# Minibinder substitutions against a Nocardioidaceae protein

The target is a cyclic nucleotide-binding domain-containing protein from Nocardioidaceae.

Target sequence: MRLHPQNKKIRMLRALPLFADCKTRELAEVAAIADEIQLPAGRVMARENAEGGEFIVIAEGTAEVTAEVQHGDQSIADLGPGDFFGEIALVTGRRRNATVVATSPVRALVIEGHAFLSLLEHSPRIRARVETAVAERLARAS

Starting binder sequence: MVNLRVPRYALRDVDPRAPSFRFHFRDGGREYTVLLIRFPHRGRVAYALILSNRDTGEWEHEVIPDEAALRAFLAQ

Predicted complex (target, then binder):
């Protein structure tokens, strides 16, 4: 039996840690609002101080997170498959706190910010994982 | 010792055992959001306290190391 394109996206979502505990109904909701994109190495995926409008999950590939530190411009993290970003700006209602650049070809899922916030209102499991990620990332600043 | 200054009324309904707490408020003519997240950290439970100025997009945060420290902060 041939799989529909939506079933492929649902399988991809189930493999990502953020959505691992989601029921099939929740995954279908995410699949309906998420767009799959592919980006080349070097593409800027988010800029520090820009208004954040999107939540992005990396399915394949890698990216580097940088932020201005003192008078520098230095790196804070490397992101890979299963990692996400944009959550801090969306959850806190503030501008993006870092620049994210693809360091390889990237396949990603993108969710528009209002749709993401609506998803969090209806999905306590996803909200808890996103909020924990926010807290953990802020705590790593030592 | 928690250094962030958050008005007491904004934290009135905090439950230290809840997974998170969010409250929008206005103070001194400015719009703020306070967010408190309970999370596992280094084998214990800790709390991230985040204060955002919604007008400017500026924010501050502080990690509160355990429930006792949170309760002391809330009791101020």
């Amino acid at each position: 039996m041939r799989l529909h394109p939506q079933n492929k996206k649902i399988r991809m979502l189930r493999a990502l840690p953020l959505f691992a505990d989601c029921k099939t109904r929740e995954l279908a909701e995410v699949a309906a609002i998420a767009d799959e994109i592919q980006l080349p190495a070097g593409r800027v995926m988010a800029r520090e101080n820009a208004e954040g409008g999107e939540f992005i999950v990396i399915a394949e590939g890698t990216a580097e997170v940088t932020a201005e530190v003192q008078h520098g411009d230095q790196s804070i993290a490397d992101l890979g498959p299963g990692d996400f970003f944009g959550e801090i700006a969306l959850v806190t209602g503030r501008r993006r706190n870092a620049t994210v650049v693809a360091t390889s070809p990237v396949r990603a899922l993108v969710i528009e910010g209002h749709a993401f916030l609506s998803l969090l209102e209806h999905s306590p499991r996803i909200r808890a994982r996103v909020e924990t990620a926010v807290a953990e990332r802020l705590a790593r600043a030592s | 010792m928690v250094n962030l200054r958050v008005p007491r009324y904004a934290l009135r309904d905090v439950d230290p055992r809840a997974p998170s707490f969010r409250f929008h408020f206005r103070d001194g003519g400015r719009e703020y959001t306070v967010l408190l997240i309970r999370f596992p950290h280094r084998g214990r439970v800790a709390y991230a306290l985040i204060l955002s100025n919604r007008d400017t997009g500026e924010w501050e945060h502080e990690v509160i190391p355990d429930e006792a420290a949170l309760r002391a902060f809330l009791a101020q």

All structures and binding effects described here come from computation alone, not from measurement.

## Ser52Leu

Binder Ser52, on strand 3, only grazes target Thr92. Would dropping Ser52Leu mean missing a better binder?

Prediction: No, binding declines, and the starting design stays. Leucine rests against target Thr92 and Arg94, so added contact is not enough. The site may suit a smaller side chain.

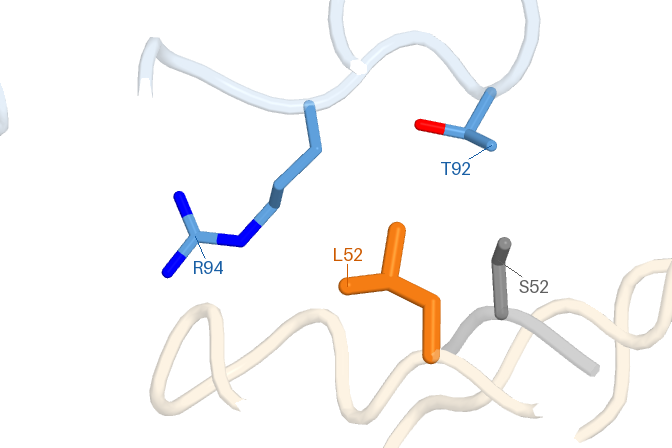
Ser52Leu beside target Thr92 and Arg94, with the old side chain gray, the new one orange and target residues blue. Each close-up shows one of several predicted models, with close polar atoms joined by dashes; some don't hold up in repeat predictions, and the text doesn't count them.

## His24Asp + Glu31Arg + Trp59Phe

Binder His24 (strand 1) and Glu31 (strand 2) make no lasting contact with the target, while Trp59 (strand 4) lies against target Arg94, Asn97 and Leu138. How does His24Asp + Glu31Arg + Trp59Phe rate?

Prediction: Beneficial, most likely. All three carry forward into the best design so far. Asp24 and Arg31 still have no regular partner, and Phe59 keeps target Arg94 and Leu138 but loses Asn97. A smaller ring may fit more easily, though no single substitution can take the credit.

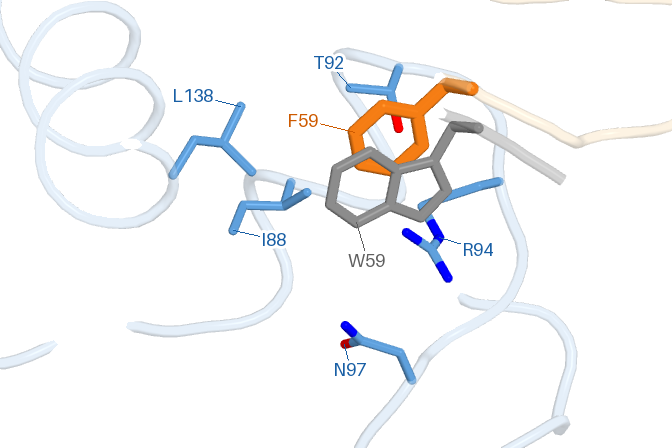
Trp59Phe with target Ile88, Thr92, Arg94, Asn97 and Leu138.

## Arg22His + Phe39Met + Val63Ile

Binder Arg22 (strand 1) brushes target Val91. Phe39 (strand 2) covers target Ala135, Glu136 and Ala139, and Val63 (strand 4) also meets Ala139. What is the verdict on Arg22His + Phe39Met + Val63Ile?

Prediction: Strongly detrimental, so none is kept. The binder has no reliable placement on the target. Losing a flat ring over the target helix could be responsible, but the three effects cannot be separated.

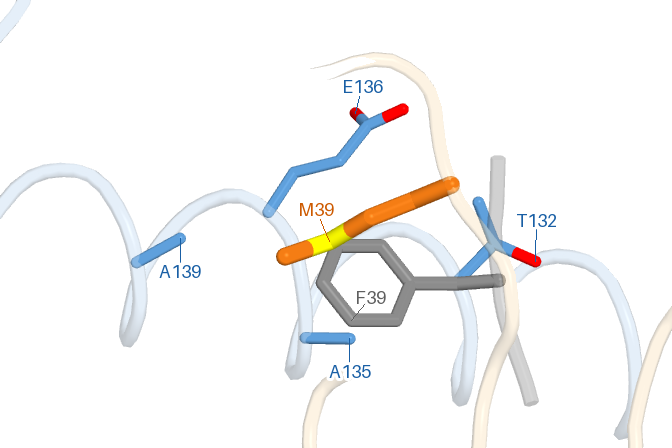
Phe39Met with target Thr132, Ala135, Glu136 and Ala139.

## Ser52Leu with Phe59 present

In the best design so far, binder Ser52 forms a hydrogen bond to the backbone of target Thr92. Does Ser52Leu strengthen or weaken binding in this setting?

Prediction: It weakens binding greatly, and serine stays. Leucine touches target Thr92 but has no hydroxyl to bond with it. That may explain why the penalty is larger than in the starting design, where this bond was absent.

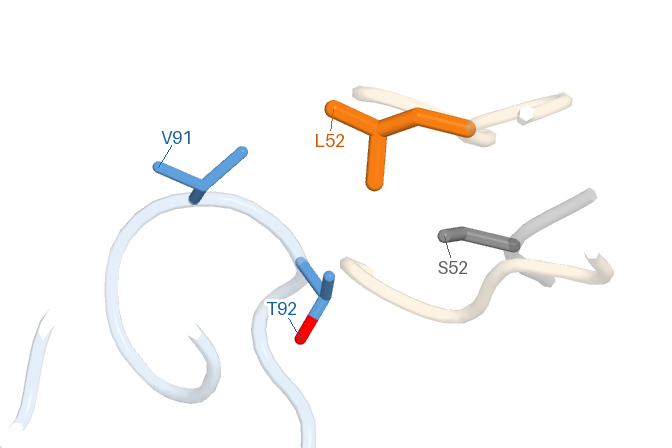
Ser52Leu beside target Val91 and Thr92.

## Arg12Ala

Binder Arg12 sits in a loop, without sustained target contact. Does the Arg12Ala variant gain or lose affinity?

Prediction: Neither; affinity is about the same, and the substitution is not adopted. Alanine does not engage the target either, so the long, charged side chain appears to add little to the interface.

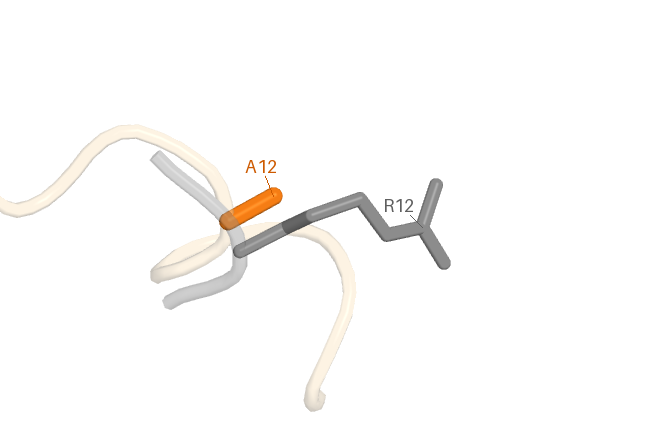
Arg12Ala, with no target residue near enough to be drawn.

## Phe59Val

Binder Phe59 lies against target Arg94 and Leu138. Does Phe59Val affect how the binder binds?

Prediction: It seems to: binding improves greatly, and this becomes the best design so far. Valine keeps target Arg94 and trades Leu138 for Thr92. A compact, branched, nonpolar side chain probably fits against the threonine methyl group and the arginine's carbon chain better than a ring does.

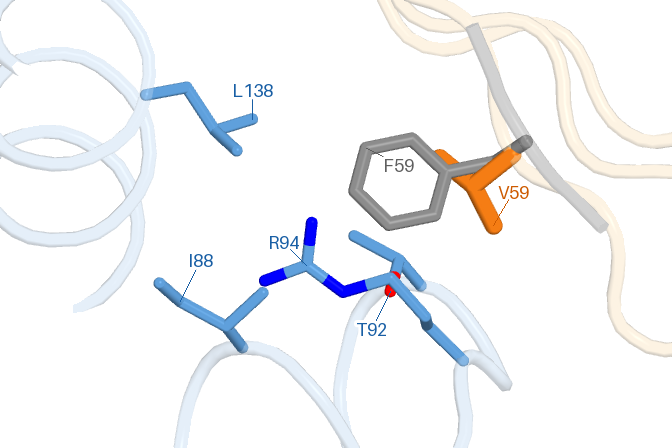
Phe59Val with target Ile88, Thr92, Arg94 and Leu138.

## Ile37Glu

Binder Ile37, on strand 2, nestles against Glu131, Val134 and Ala135 of a target helix. Would passing over Ile37Glu mean missing a better binder?

Prediction: No, binding falls sharply, and isoleucine stays. The bound arrangement becomes uncertain. Glutamate would put a negative charge on a largely nonpolar patch and next to target Glu131, both probably costly.

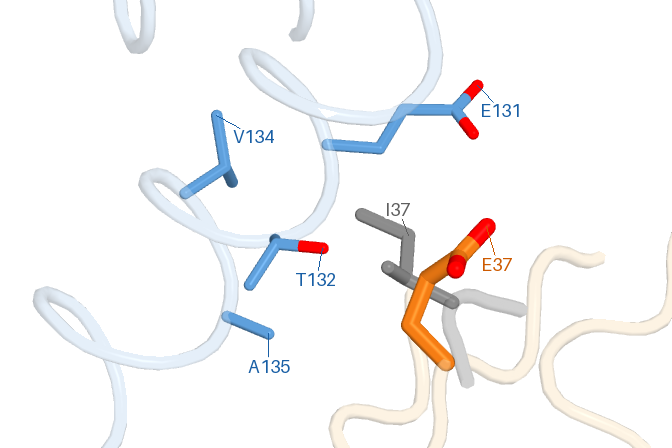
Ile37Glu with target Glu131, Thr132, Val134 and Ala135.

## Ile50Met

Binder Ile50, on strand 3, makes a nonpolar contact with target Leu138. How does Ile50Met rate as a modification?

Prediction: Very harmful, most likely, so it is discarded. Methionine keeps target Leu138 and also reaches Val134, so the contacts do not explain the loss. Isoleucine's stiffer, branched shape, which suits a strand, may matter more than reach.

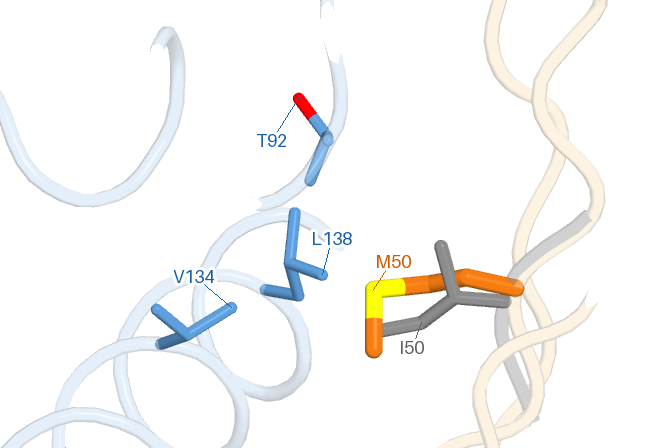
Ile50Met with target Thr92, Val134 and Leu138.

## His61Glu

Binder His61, on strand 4, leans on target Leu138 and forms hydrogen bonds to that residue's backbone and to target Ser142. What is the verdict on His61Glu?

Prediction: Detrimental, and histidine is retained. Glutamate still touches target Leu138 and gains a salt bridge with Arg94, but the hydrogen bonds disappear. A charged glutamate cannot donate to a backbone carbonyl as histidine can, and the salt bridge apparently does not compensate.

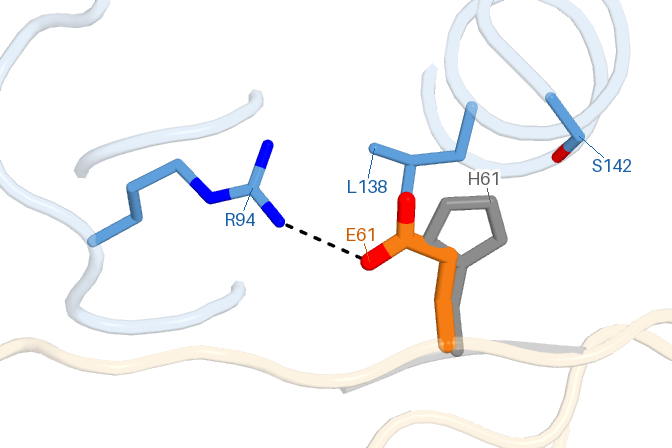
His61Glu with target Arg94, Leu138 and Ser142.

## Phe39Trp + Pro40Ala + His61Met

Binder Phe39 now spans target Thr132, Ala135, Glu136 and Ala139, while neighboring Pro40 skims Thr132 and Glu136. Binder His61 bonds to target Leu138 and Ser142. Does Phe39Trp + Pro40Ala + His61Met strengthen or weaken binding?

Prediction: It weakens binding greatly and is set aside. No dependable complex emerges. A bulkier ring, a looser backbone and the loss of histidine's hydrogen bonds could each contribute.

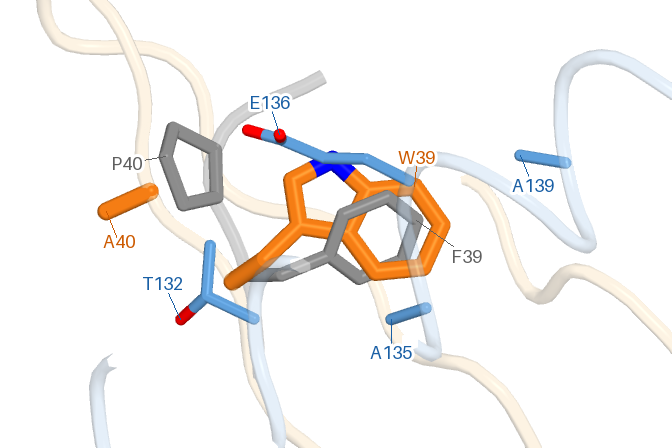
Phe39Trp + Pro40Ala, laid onto the earlier design's pose, with target Thr132, Ala135, Glu136 and Ala139.

## Ser20Asp + Leu35Lys + Val63Leu

Binder Ser20 (strand 1) forms a hydrogen bond with target Glu131. Leu35 (strand 2) lightly touches target Val91 and Glu131, and Val63 meets target Ala139. Does Ser20Asp + Leu35Lys + Val63Leu gain or lose affinity?

Prediction: It loses a great deal, and none carries forward. The binder's position is unresolved. Aspartate would replace a hydrogen bond donor with a charge that repels target Glu131, although the other substitutions may also hurt.

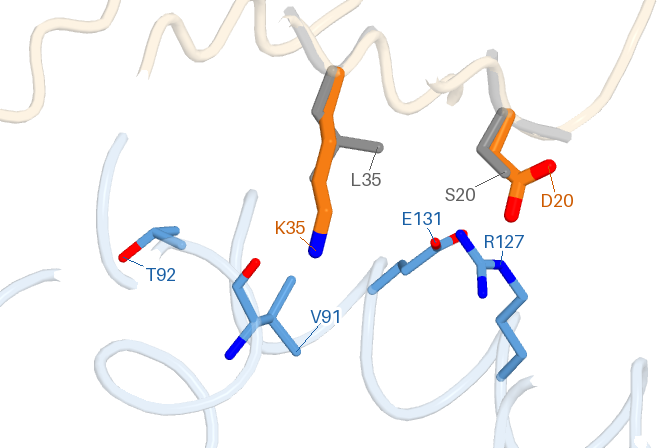
Ser20Asp + Leu35Lys, laid onto the earlier design's pose, with target Val91, Thr92, Arg127 and Glu131.

## His41Arg

Binder His41, on strand 2, just reaches target Ala139. Does His41Arg affect binding?

Prediction: It doesn't appear to, and the best design so far stands. Arginine makes the same glancing contact. This position probably lies at the rim of the interface, where extra length and charge find no partner.

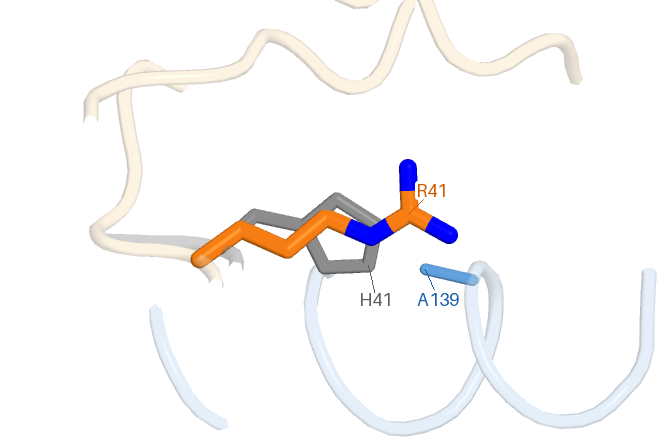
His41Arg beside target Ala139.

## Phe39Arg

The ring of binder Phe39 lies across target Thr132, Ala135, Glu136 and Ala139. Would leaving out Phe39Arg mean missing a better binder?

Prediction: No, binding drops steeply, and phenylalanine stays. Arginine might seem a partner for target Glu136, yet the binder cannot be placed with confidence. With only this position changed, the result suggests that a nonpolar cover over the target's alanines matters more than a possible charge pair.

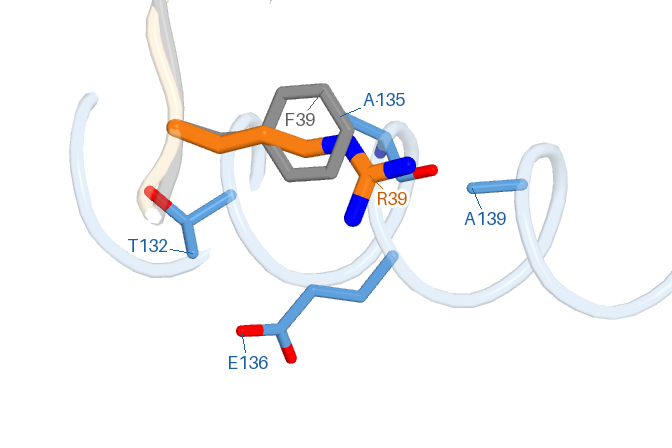
Phe39Arg, laid onto the earlier design's pose, with target Thr132, Ala135, Glu136 and Ala139.

## Ser52Gln

Binder Ser52 holds its hydrogen bond to the backbone of target Thr92. How does Ser52Gln rate?

Prediction: Harmful, most likely, and it is not kept. Glutamine touches target Gly93 and binder Ile50 gains contact with target Thr92, but the hydrogen bond is gone. Since leucine is also unfavorable here, the site seems to need a short side chain, and polarity alone is insufficient.

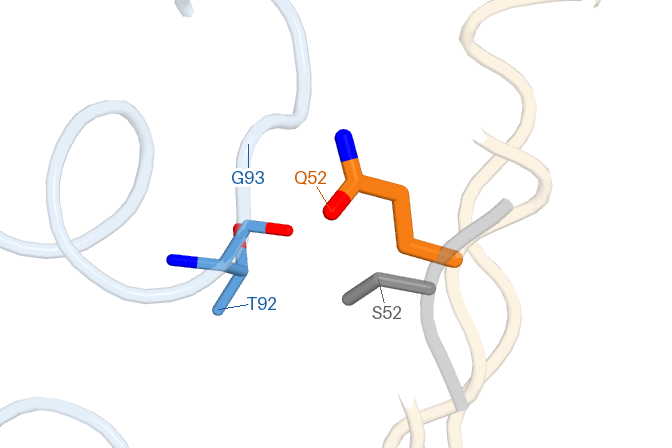
Ser52Gln beside target Thr92 and Gly93.

## Ser20Lys + Ile37Met + Ala48Tyr

Binder Ser20 bonds to target Glu131, and Ile37 sits against target Glu131, Val134 and Ala135. Binder Ala48, on strand 3, also faces target Ala135. What is the verdict on Ser20Lys + Ile37Met + Ala48Tyr?

Prediction: Strongly detrimental, so all three are dropped. There is no trustworthy binding geometry to inspect. Where two alanines meet there is probably little room for tyrosine, but that substitution is not tested alone.

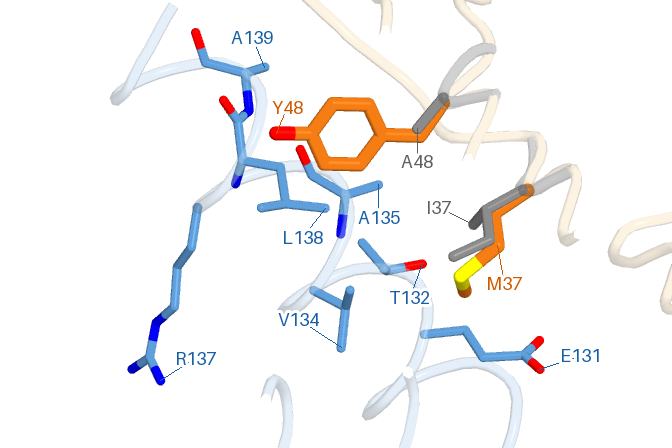
Ile37Met + Ala48Tyr, laid onto the earlier design's pose, with target Glu131, Thr132, Val134, Ala135, Arg137, Leu138 and Ala139.

## Ile50Arg + Ser52Phe + Val59Phe

Binder Ile50 touches target Leu138, Ser52 bonds to the backbone of target Thr92, and Val59 rests on target Thr92 and Arg94. Does Ile50Arg + Ser52Phe + Val59Phe strengthen or weaken binding?

Prediction: It weakens binding greatly and is not adopted. The model settles on no clear complex. Three larger side chains may crowd this region, and Val59Phe reverses an earlier gain, though each one's share is unknown.

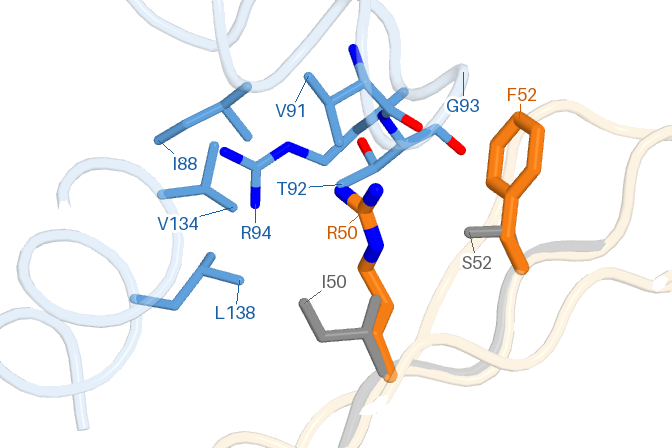
Ile50Arg + Ser52Phe, laid onto the earlier design's pose, with target Ile88, Val91, Thr92, Gly93, Arg94, Val134 and Leu138.

## Val59Asn

Binder Val59 sits against target Thr92 and Arg94. Does the Val59Asn variant gain or lose affinity?

Prediction: It loses affinity by a wide margin, and valine stays. Asparagine keeps target Arg94 but loses Thr92. As the two side chains are similar in size, valine's advantage probably depends on its nonpolar, branched character as well as its compactness.

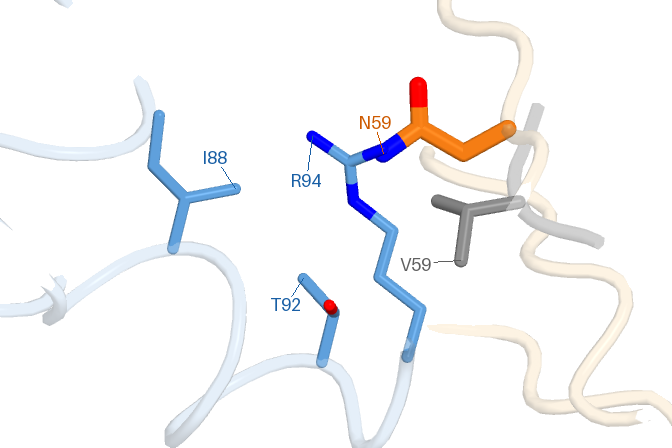
Val59Asn with target Ile88, Thr92 and Arg94.

## The resulting design

The best design overall carries His24Asp + Glu31Arg + Trp59Val relative to the start. It is predicted to bind far better, with a confidently modelled interface.

Final binder sequence: MVNLRVPRYALRDVDPRAPSFRFDFRDGGRRYTVLLIRFPHRGRVAYALILSNRDTGEVEHEVIPDEAALRAFLAQ

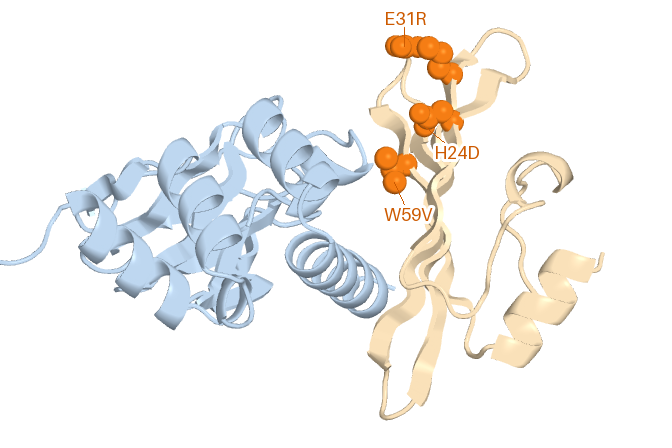
The whole final complex, with the target pale blue, the binder pale orange and side chains that differ from the start as orange spheres.

## What this target wants from a binder

The predictions favor a sheet of strands presenting nonpolar side chains to the target helix that runs through Glu131 to Ala139. Binder Ile37 covers target Val134 and Ala135, Phe39 lays a ring across Ala135 and Ala139, and Ile50 meets Leu138. Binder Ala48 and Val63 add close contacts with the target's alanines, though their replacements are tested only in combinations. Beside target Thr92 and Arg94, binder position 59 does best with compact, nonpolar valine.

Hydrogen bonds complete the modelled interface. The predictions favor a short hydroxyl side chain at binder position 52 for the backbone of target Thr92, and histidine at 61 for target Leu138 and Ser142. Binder Ser20 bonds to target Glu131, but its importance is not isolated. Binder positions 12 and 41 tolerate the substitutions tried.

The predictions argue against glutamate at binder position 37, arginine at 39, methionine at 50, larger side chains at 52, and rings or a polar amide at 59. They also discourage trading the hydrogen bonds of His61 for a salt bridge: against this target, a new contact often fails to repay the fit it replaces.